# Mutating an antibody Fv against ClpS

The target is the ATP-dependent Clp protease adapter protein ClpS from Mastigocoleus.

Target sequence: MSVETIEKRSTSRKIAPRYRVLLHNDPFNSMEYVVQVLLTTVPSLTQPQAVSIMMEAHTSGVALVITCALEHAEFYSETLKENGLTSTIEPED

Starting Fv, numbered sequentially along each chain: VH: EVQLVESGGGLVQPGGSLRLSCAASGFTFSDYNMSWVRQAPGKGPEWVANIRSLSGSTHYVDSVKGRFTISRDNAKNSLYLQMNSLRAEDTAVYYCARAKSNGGGLAYWGQGTLVTVSS VL: DIQMTQSPSSLSASVGDRVTVTCRASEFILMTLNWYQQKPGKAPKVLIYAASRLESGVPSRFSGSGSGTDFTLTISSLQPEDFATYYCQQGRSYPRTFGQGTKLEIK

All structures and binding outcomes here come from computation, not from experiment.

## 1. VH Leu54Tyr

Leu54, in CDR-H2, packs against target Leu70, Glu74 and Ile89 and makes a backbone hydrogen bond to Glu74. The variant is predicted to bind far worse than the starting design, which remains the incumbent. No reliable pose emerges, perhaps because tyrosine is too large for this mostly hydrophobic patch.

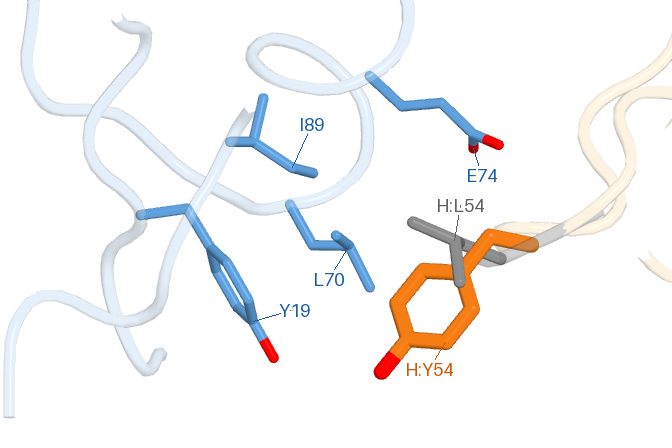
VH Leu54Tyr near target Tyr19, Leu70, Glu74 and Ile89, with the old side chain gray, the new one orange and target residues blue. Here and below, any dashes link polar atoms that lie close in one sampled model; only those that persist from model to model count as bonds in the text.

## 2. VH Ser53Leu

Ser53, in CDR-H2, only grazes target Glu74. The predicted effect is positive, and the variant becomes the incumbent. Leu53 makes a backbone hydrogen bond to Glu74, so its side chain may help indirectly by settling the loop.

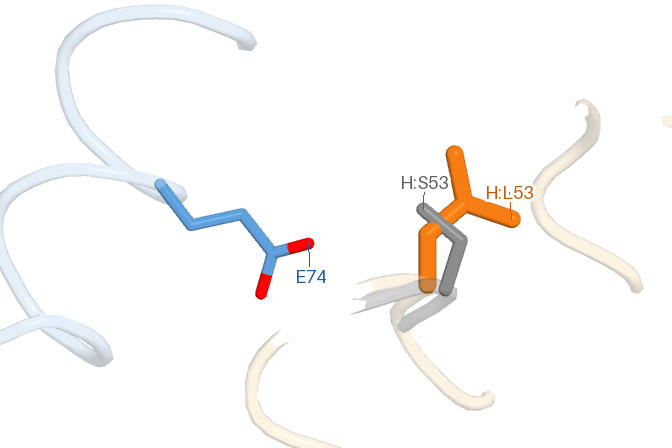
VH Ser53Leu beside target Glu74.

## 3. VH Leu54Ser

Leu54 still rests on target Leu70, Glu74 and Ile89. Serine is predicted to destabilize the complex severely and is dropped. The model finds no convincing pose, probably because a small polar residue cannot replace leucine's hydrophobic packing.

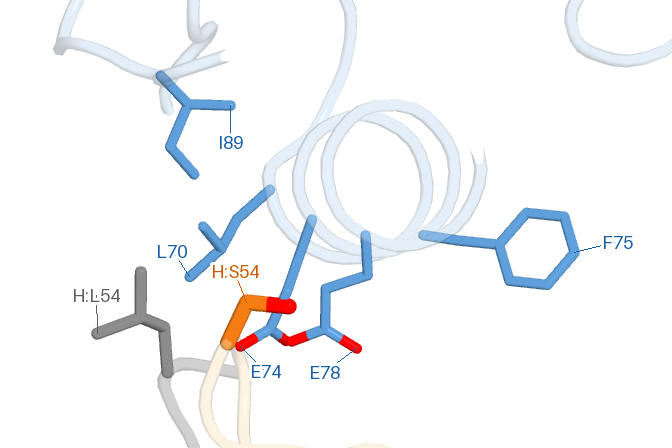
VH Leu54Ser, laid onto the earlier pose, with target Leu70, Glu74, Phe75, Glu78 and Ile89.

## 4. VH Arg52Tyr

Arg52, in CDR-H2, lies against target Glu74 and Phe75 and forms a salt bridge with Glu78. This variant is predicted to bind far better and takes over as incumbent. Tyr52 packs against all of these residues, suggesting that a broad ring on this helix is worth more than the charge pair.

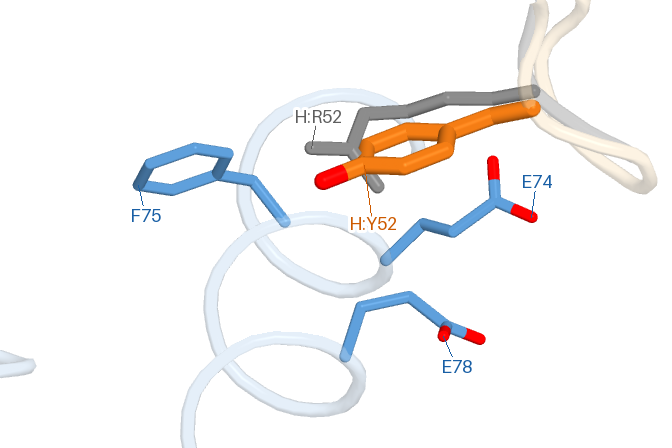
VH Arg52Tyr with target Glu74, Phe75 and Glu78.

## 5. VL Gly91Glu

Gly91, in CDR-L3, has only marginal contact with target Glu82. The predicted effect is negative, so glycine stays. Although VH Ser101 gains a backbone hydrogen bond to target Lys81, Glu91 presses against Glu82, likely adding both crowding and charge repulsion.

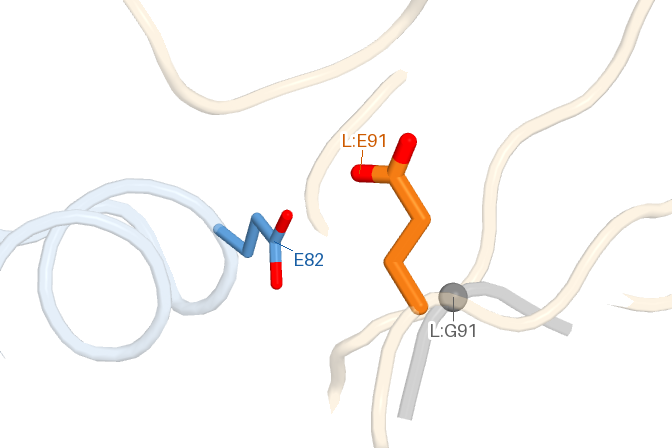
VL Gly91Glu beside target Glu82.

## 6. VH Ser55Gly

Ser55, in CDR-H2, touches target Leu70 and Glu71 and hydrogen-bonds to Glu74 through both backbone and side chain. With glycine, the Fv is predicted to bind far worse, and the incumbent stands. No dependable pose is found, plausibly because the hydroxyl that holds Glu74 is gone.

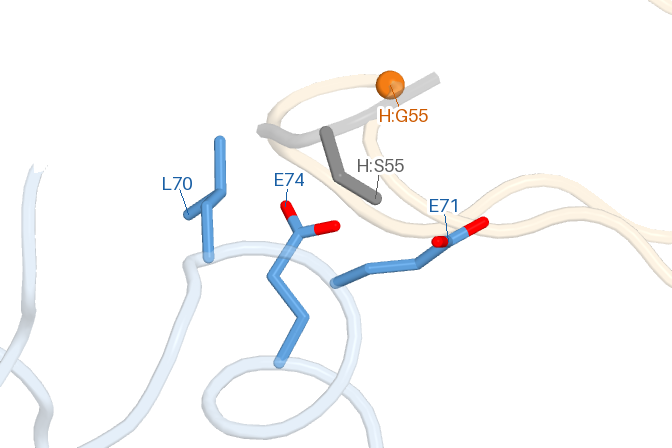
VH Ser55Gly with target Leu70, Glu71 and Glu74.

## 7. VH Gly104Lys

Gly104, in CDR-H3, just brushes target Glu82. The mutation is predicted to stabilize the complex and joins the incumbent. Lys104 packs against target Lys81, and VH Ser101 gains a backbone hydrogen bond to that residue, while VH Leu53 loses its bond to target Glu74. Since both lysines are positive, the benefit probably comes from their hydrocarbon stems or from loop positioning.

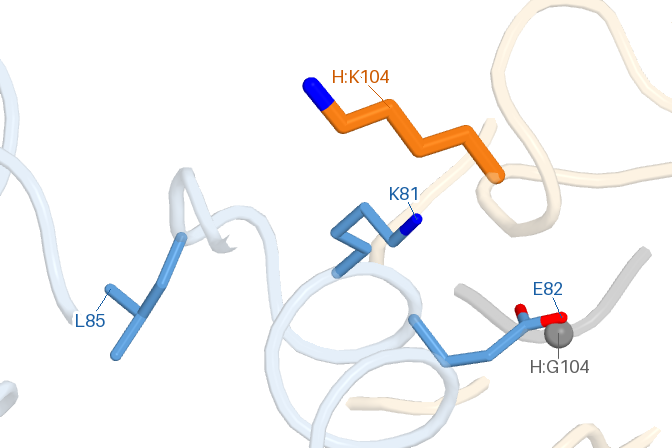
VH Gly104Lys, with the old binder laid onto the new pose, near target Lys81, Glu82 and Leu85.

## 8. VH Ser55Ile

Ser55 retains its hydrogen bonds to target Glu74 and its contacts with Leu70 and Glu71. The predicted effect is strongly negative, and serine is kept. Isoleucine, like glycine, yields no trustworthy pose, which points to the missing hydroxyl, though bulk may add to the problem.

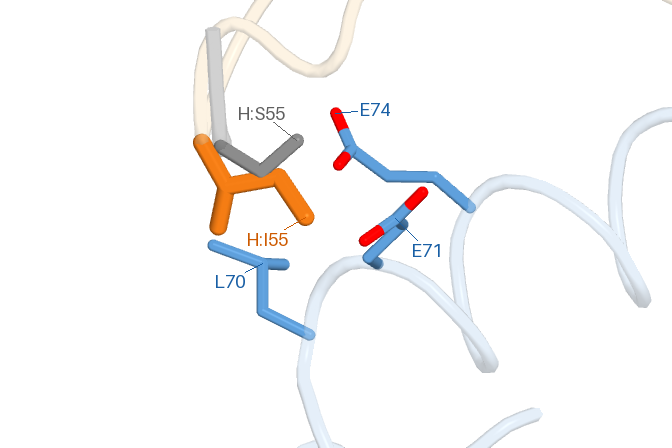
VH Ser55Ile, laid onto the earlier pose, with target Leu70, Glu71 and Glu74.

## 9. VL Gly91Val

Gly91 again sits at the edge of target Glu82. Valine is predicted to bind far worse than the incumbent and is discarded. It packs against Glu82, and VH Leu54 gains contact with target Glu74, but VH Ser57 lets go of target Glu71 and VH Ser101 loses its bond to target Lys81. Valine is neutral, so lack of room is the likelier common problem at this position.

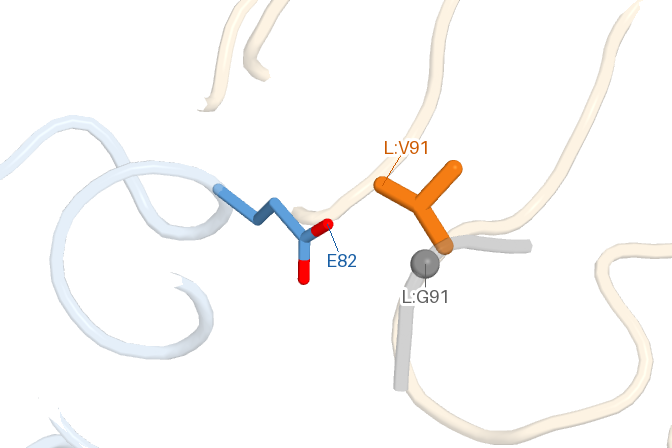
VL Gly91Val beside target Glu82.

## 10. VL Arg53Lys

VL Arg53, in CDR-L2, hydrogen-bonds to target Asn29. Predicted binding is about the same, and the incumbent keeps arginine. Lys53 touches target Gly84 instead, so the Asn29 bond appears replaceable.

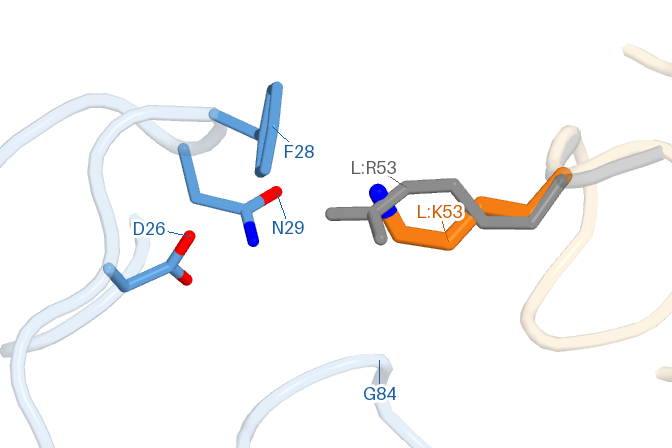
VL Arg53Lys with target Asp26, Phe28, Asn29 and Gly84.

## 11. VH Leu54Asp

Leu54 now packs against target Leu70 and Ile89, with a backbone hydrogen bond to Glu74. Aspartate is predicted to destabilize the complex greatly and is not retained. The Fv adopts a different pose, in which Asp54 hydrogen-bonds to target His58. A carboxylate presumably suits neither the original hydrophobic patch nor the nearby Glu74.

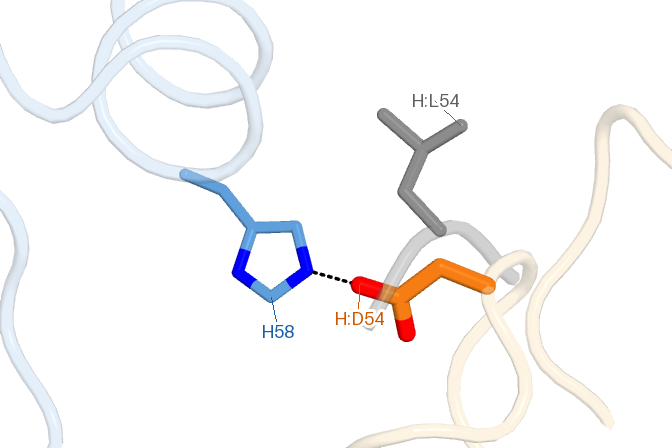
VH Leu54Asp, with the old binder laid onto the new pose, near target His58.

## 12. VH Ser57Ala

Ser57, in CDR-H2, touches and hydrogen-bonds to target Glu71. The variant is predicted to bind worse, leaving the incumbent in place. Ala57 keeps the contact but cannot make the bond. VH Gly103 gains a backbone bond to target Glu82, while VH Ser101 and Lys104 release target Lys81 and VL Asn34 loses its bond to target Glu82. The hydroxyl may therefore help position the whole Fv.

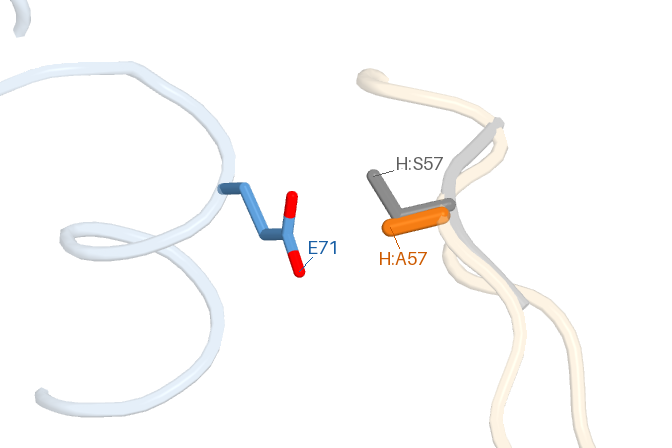
VH Ser57Ala beside target Glu71.

## 13. VH Tyr52Asn

Tyr52 now spans target Glu71, Glu74, Phe75 and Glu78 and hydrogen-bonds to Glu78. A large negative effect is predicted, so tyrosine stays. No credible pose is obtained; asparagine can form hydrogen bonds but is probably too small to cover this surface.

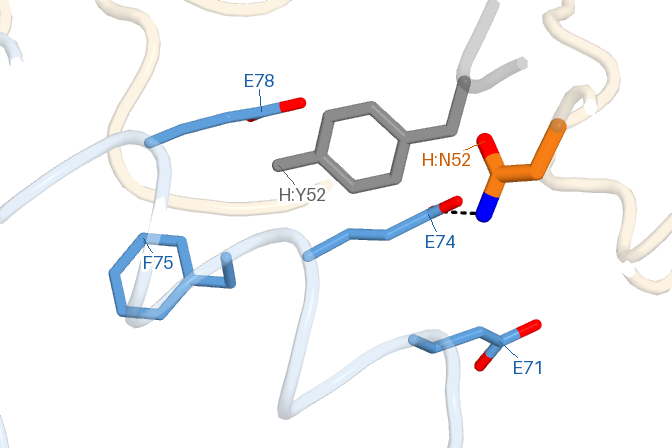
VH Tyr52Asn with target Glu71, Glu74, Phe75 and Glu78.

## 14. VL Leu30Ile

Leu30, in CDR-L1, nestles against target Tyr33, Gln36 and Val37. The mutation is predicted to destabilize the complex and is set aside. Ile30 contacts target Thr40 and Asn83 instead, and VH Ser57 loses its hold on target Glu71. The two side chains are equal in size, so branching likely decides the fit.

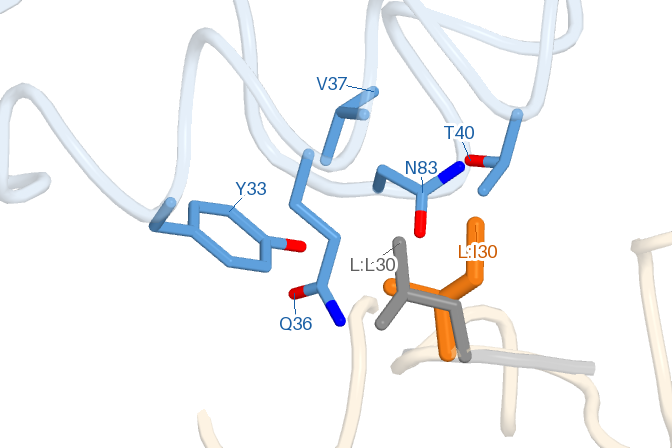
VL Leu30Ile with target Tyr33, Gln36, Val37, Thr40 and Asn83.

## 15. VL Arg92Asn

Arg92, in CDR-L3, hydrogen-bonds to the backbone of target Thr40. The predicted effect is roughly neutral, and the incumbent is unchanged. Asn92 only skims target Phe75, implying that the lost bond contributes little.

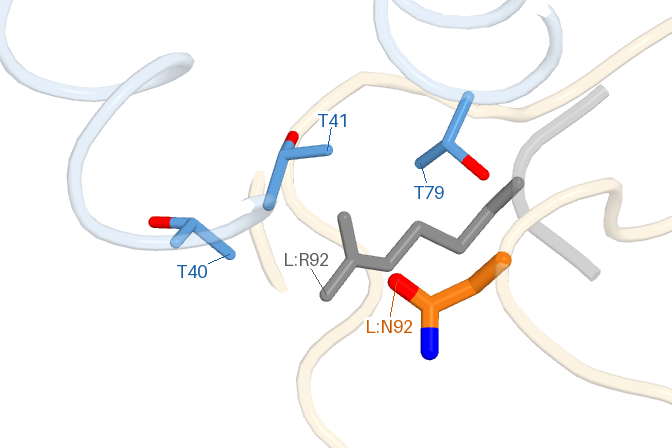
VL Arg92Asn with target Thr40, Thr41 and Thr79.

## 16. VH Tyr52Arg

This mutation restores the starting residue in place of the ring that covers target Glu71, Glu74, Phe75 and Glu78. The variant is predicted to bind far worse, and tyrosine is carried forward. Arg52 regains its salt bridge with Glu78 and packs against Glu74 and Phe75, while VL Leu30 picks up target Asn83. However, VH Ser57 loses its bond to target Glu71, and VH Ser101 and Lys104 release target Lys81. The ring seems to support contacts well beyond its own.

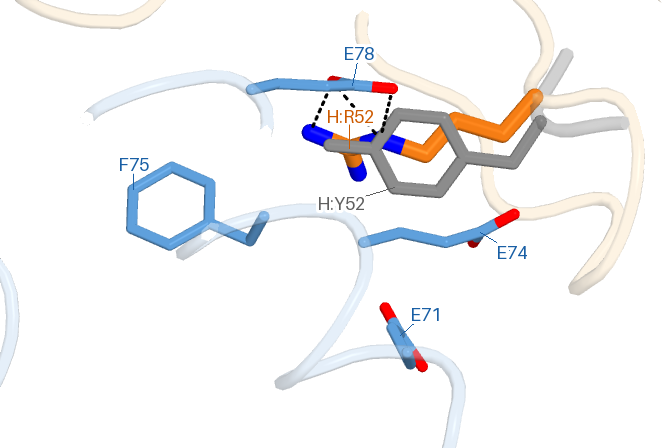
VH Tyr52Arg with target Glu71, Glu74, Phe75 and Glu78.

## 17. VL Leu30Phe

Leu30 still contacts target Tyr33, Gln36 and Val37. With phenylalanine the predicted effect is negative, so leucine remains. Phe30 lies on target Gln36 and Thr40, away from Tyr33 and Val37. VH Gly103 gains a backbone bond to target Glu82, but VH Ser57 loses target Glu71 and VH Ser101 its bond to target Lys81. As with isoleucine, hydrophobicity without leucine's shape appears insufficient.

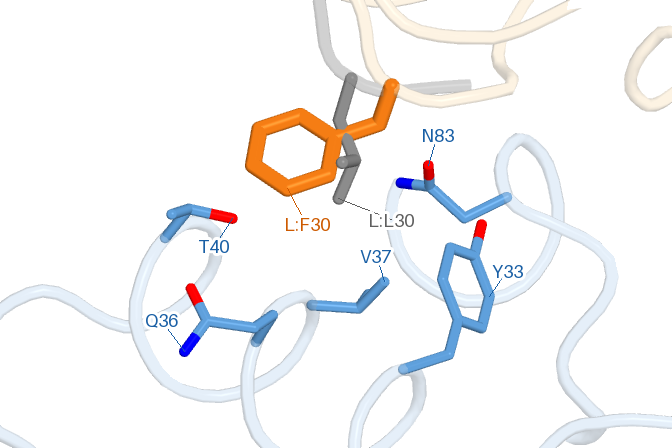
VL Leu30Phe with target Tyr33, Gln36, Val37, Thr40 and Asn83.

## Final design

The best design carries VH Arg52Tyr, Ser53Leu and Gly104Lys, with VL unchanged. It is predicted to bind far better than the starting Fv, and its interface is modelled with confidence.

Final sequence: VH: EVQLVESGGGLVQPGGSLRLSCAASGFTFSDYNMSWVRQAPGKGPEWVANIYLLSGSTHYVDSVKGRFTISRDNAKNSLYLQMNSLRAEDTAVYYCARAKSNGKGLAYWGQGTLVTVSS VL: DIQMTQSPSSLSASVGDRVTVTCRASEFILMTLNWYQQKPGKAPKVLIYAASRLESGVPSRFSGSGSGTDFTLTISSLQPEDFATYYCQQGRSYPRTFGQGTKLEIK

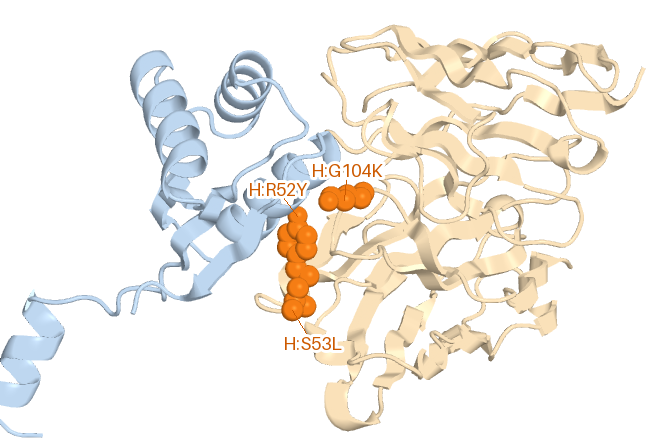
The final complex, with the target pale blue, the binder pale orange and side chains that differ from the start as orange spheres.

## What ClpS wants from a binder

The predictions favor a close fit between CDR-H2 and the target helix bearing Leu70, Glu71, Glu74, Phe75 and Glu78. That means a tyrosine ring at VH 52, leucine at VH 54 against target Leu70 and Ile89, and serine hydroxyls at VH 55 and 57 for target Glu74 and Glu71. Leucine at VH 53 also helps, probably indirectly.

Elsewhere they favor lysine at VH 104 alongside target Lys81, leucine at VL 30 against target Tyr33, Gln36 and Val37, and glycine at VL 91 beside target Glu82. VL Tyr94 and Arg96 engage target Glu78, and VL Asn34 and Arg96 engage Glu82, but their importance is untested. VL 53 and 92 each tolerate the substitution tried.

The predictions argue against added bulk at VL 91, removing either CDR-H2 hydroxyl, placing polar or oversized residues at VH 54, and reshaping VL Leu30. They also caution against choosing by charge alone: even on this acidic helix, tyrosine at VH 52 is predicted to bind far better than a salt-bridging arginine.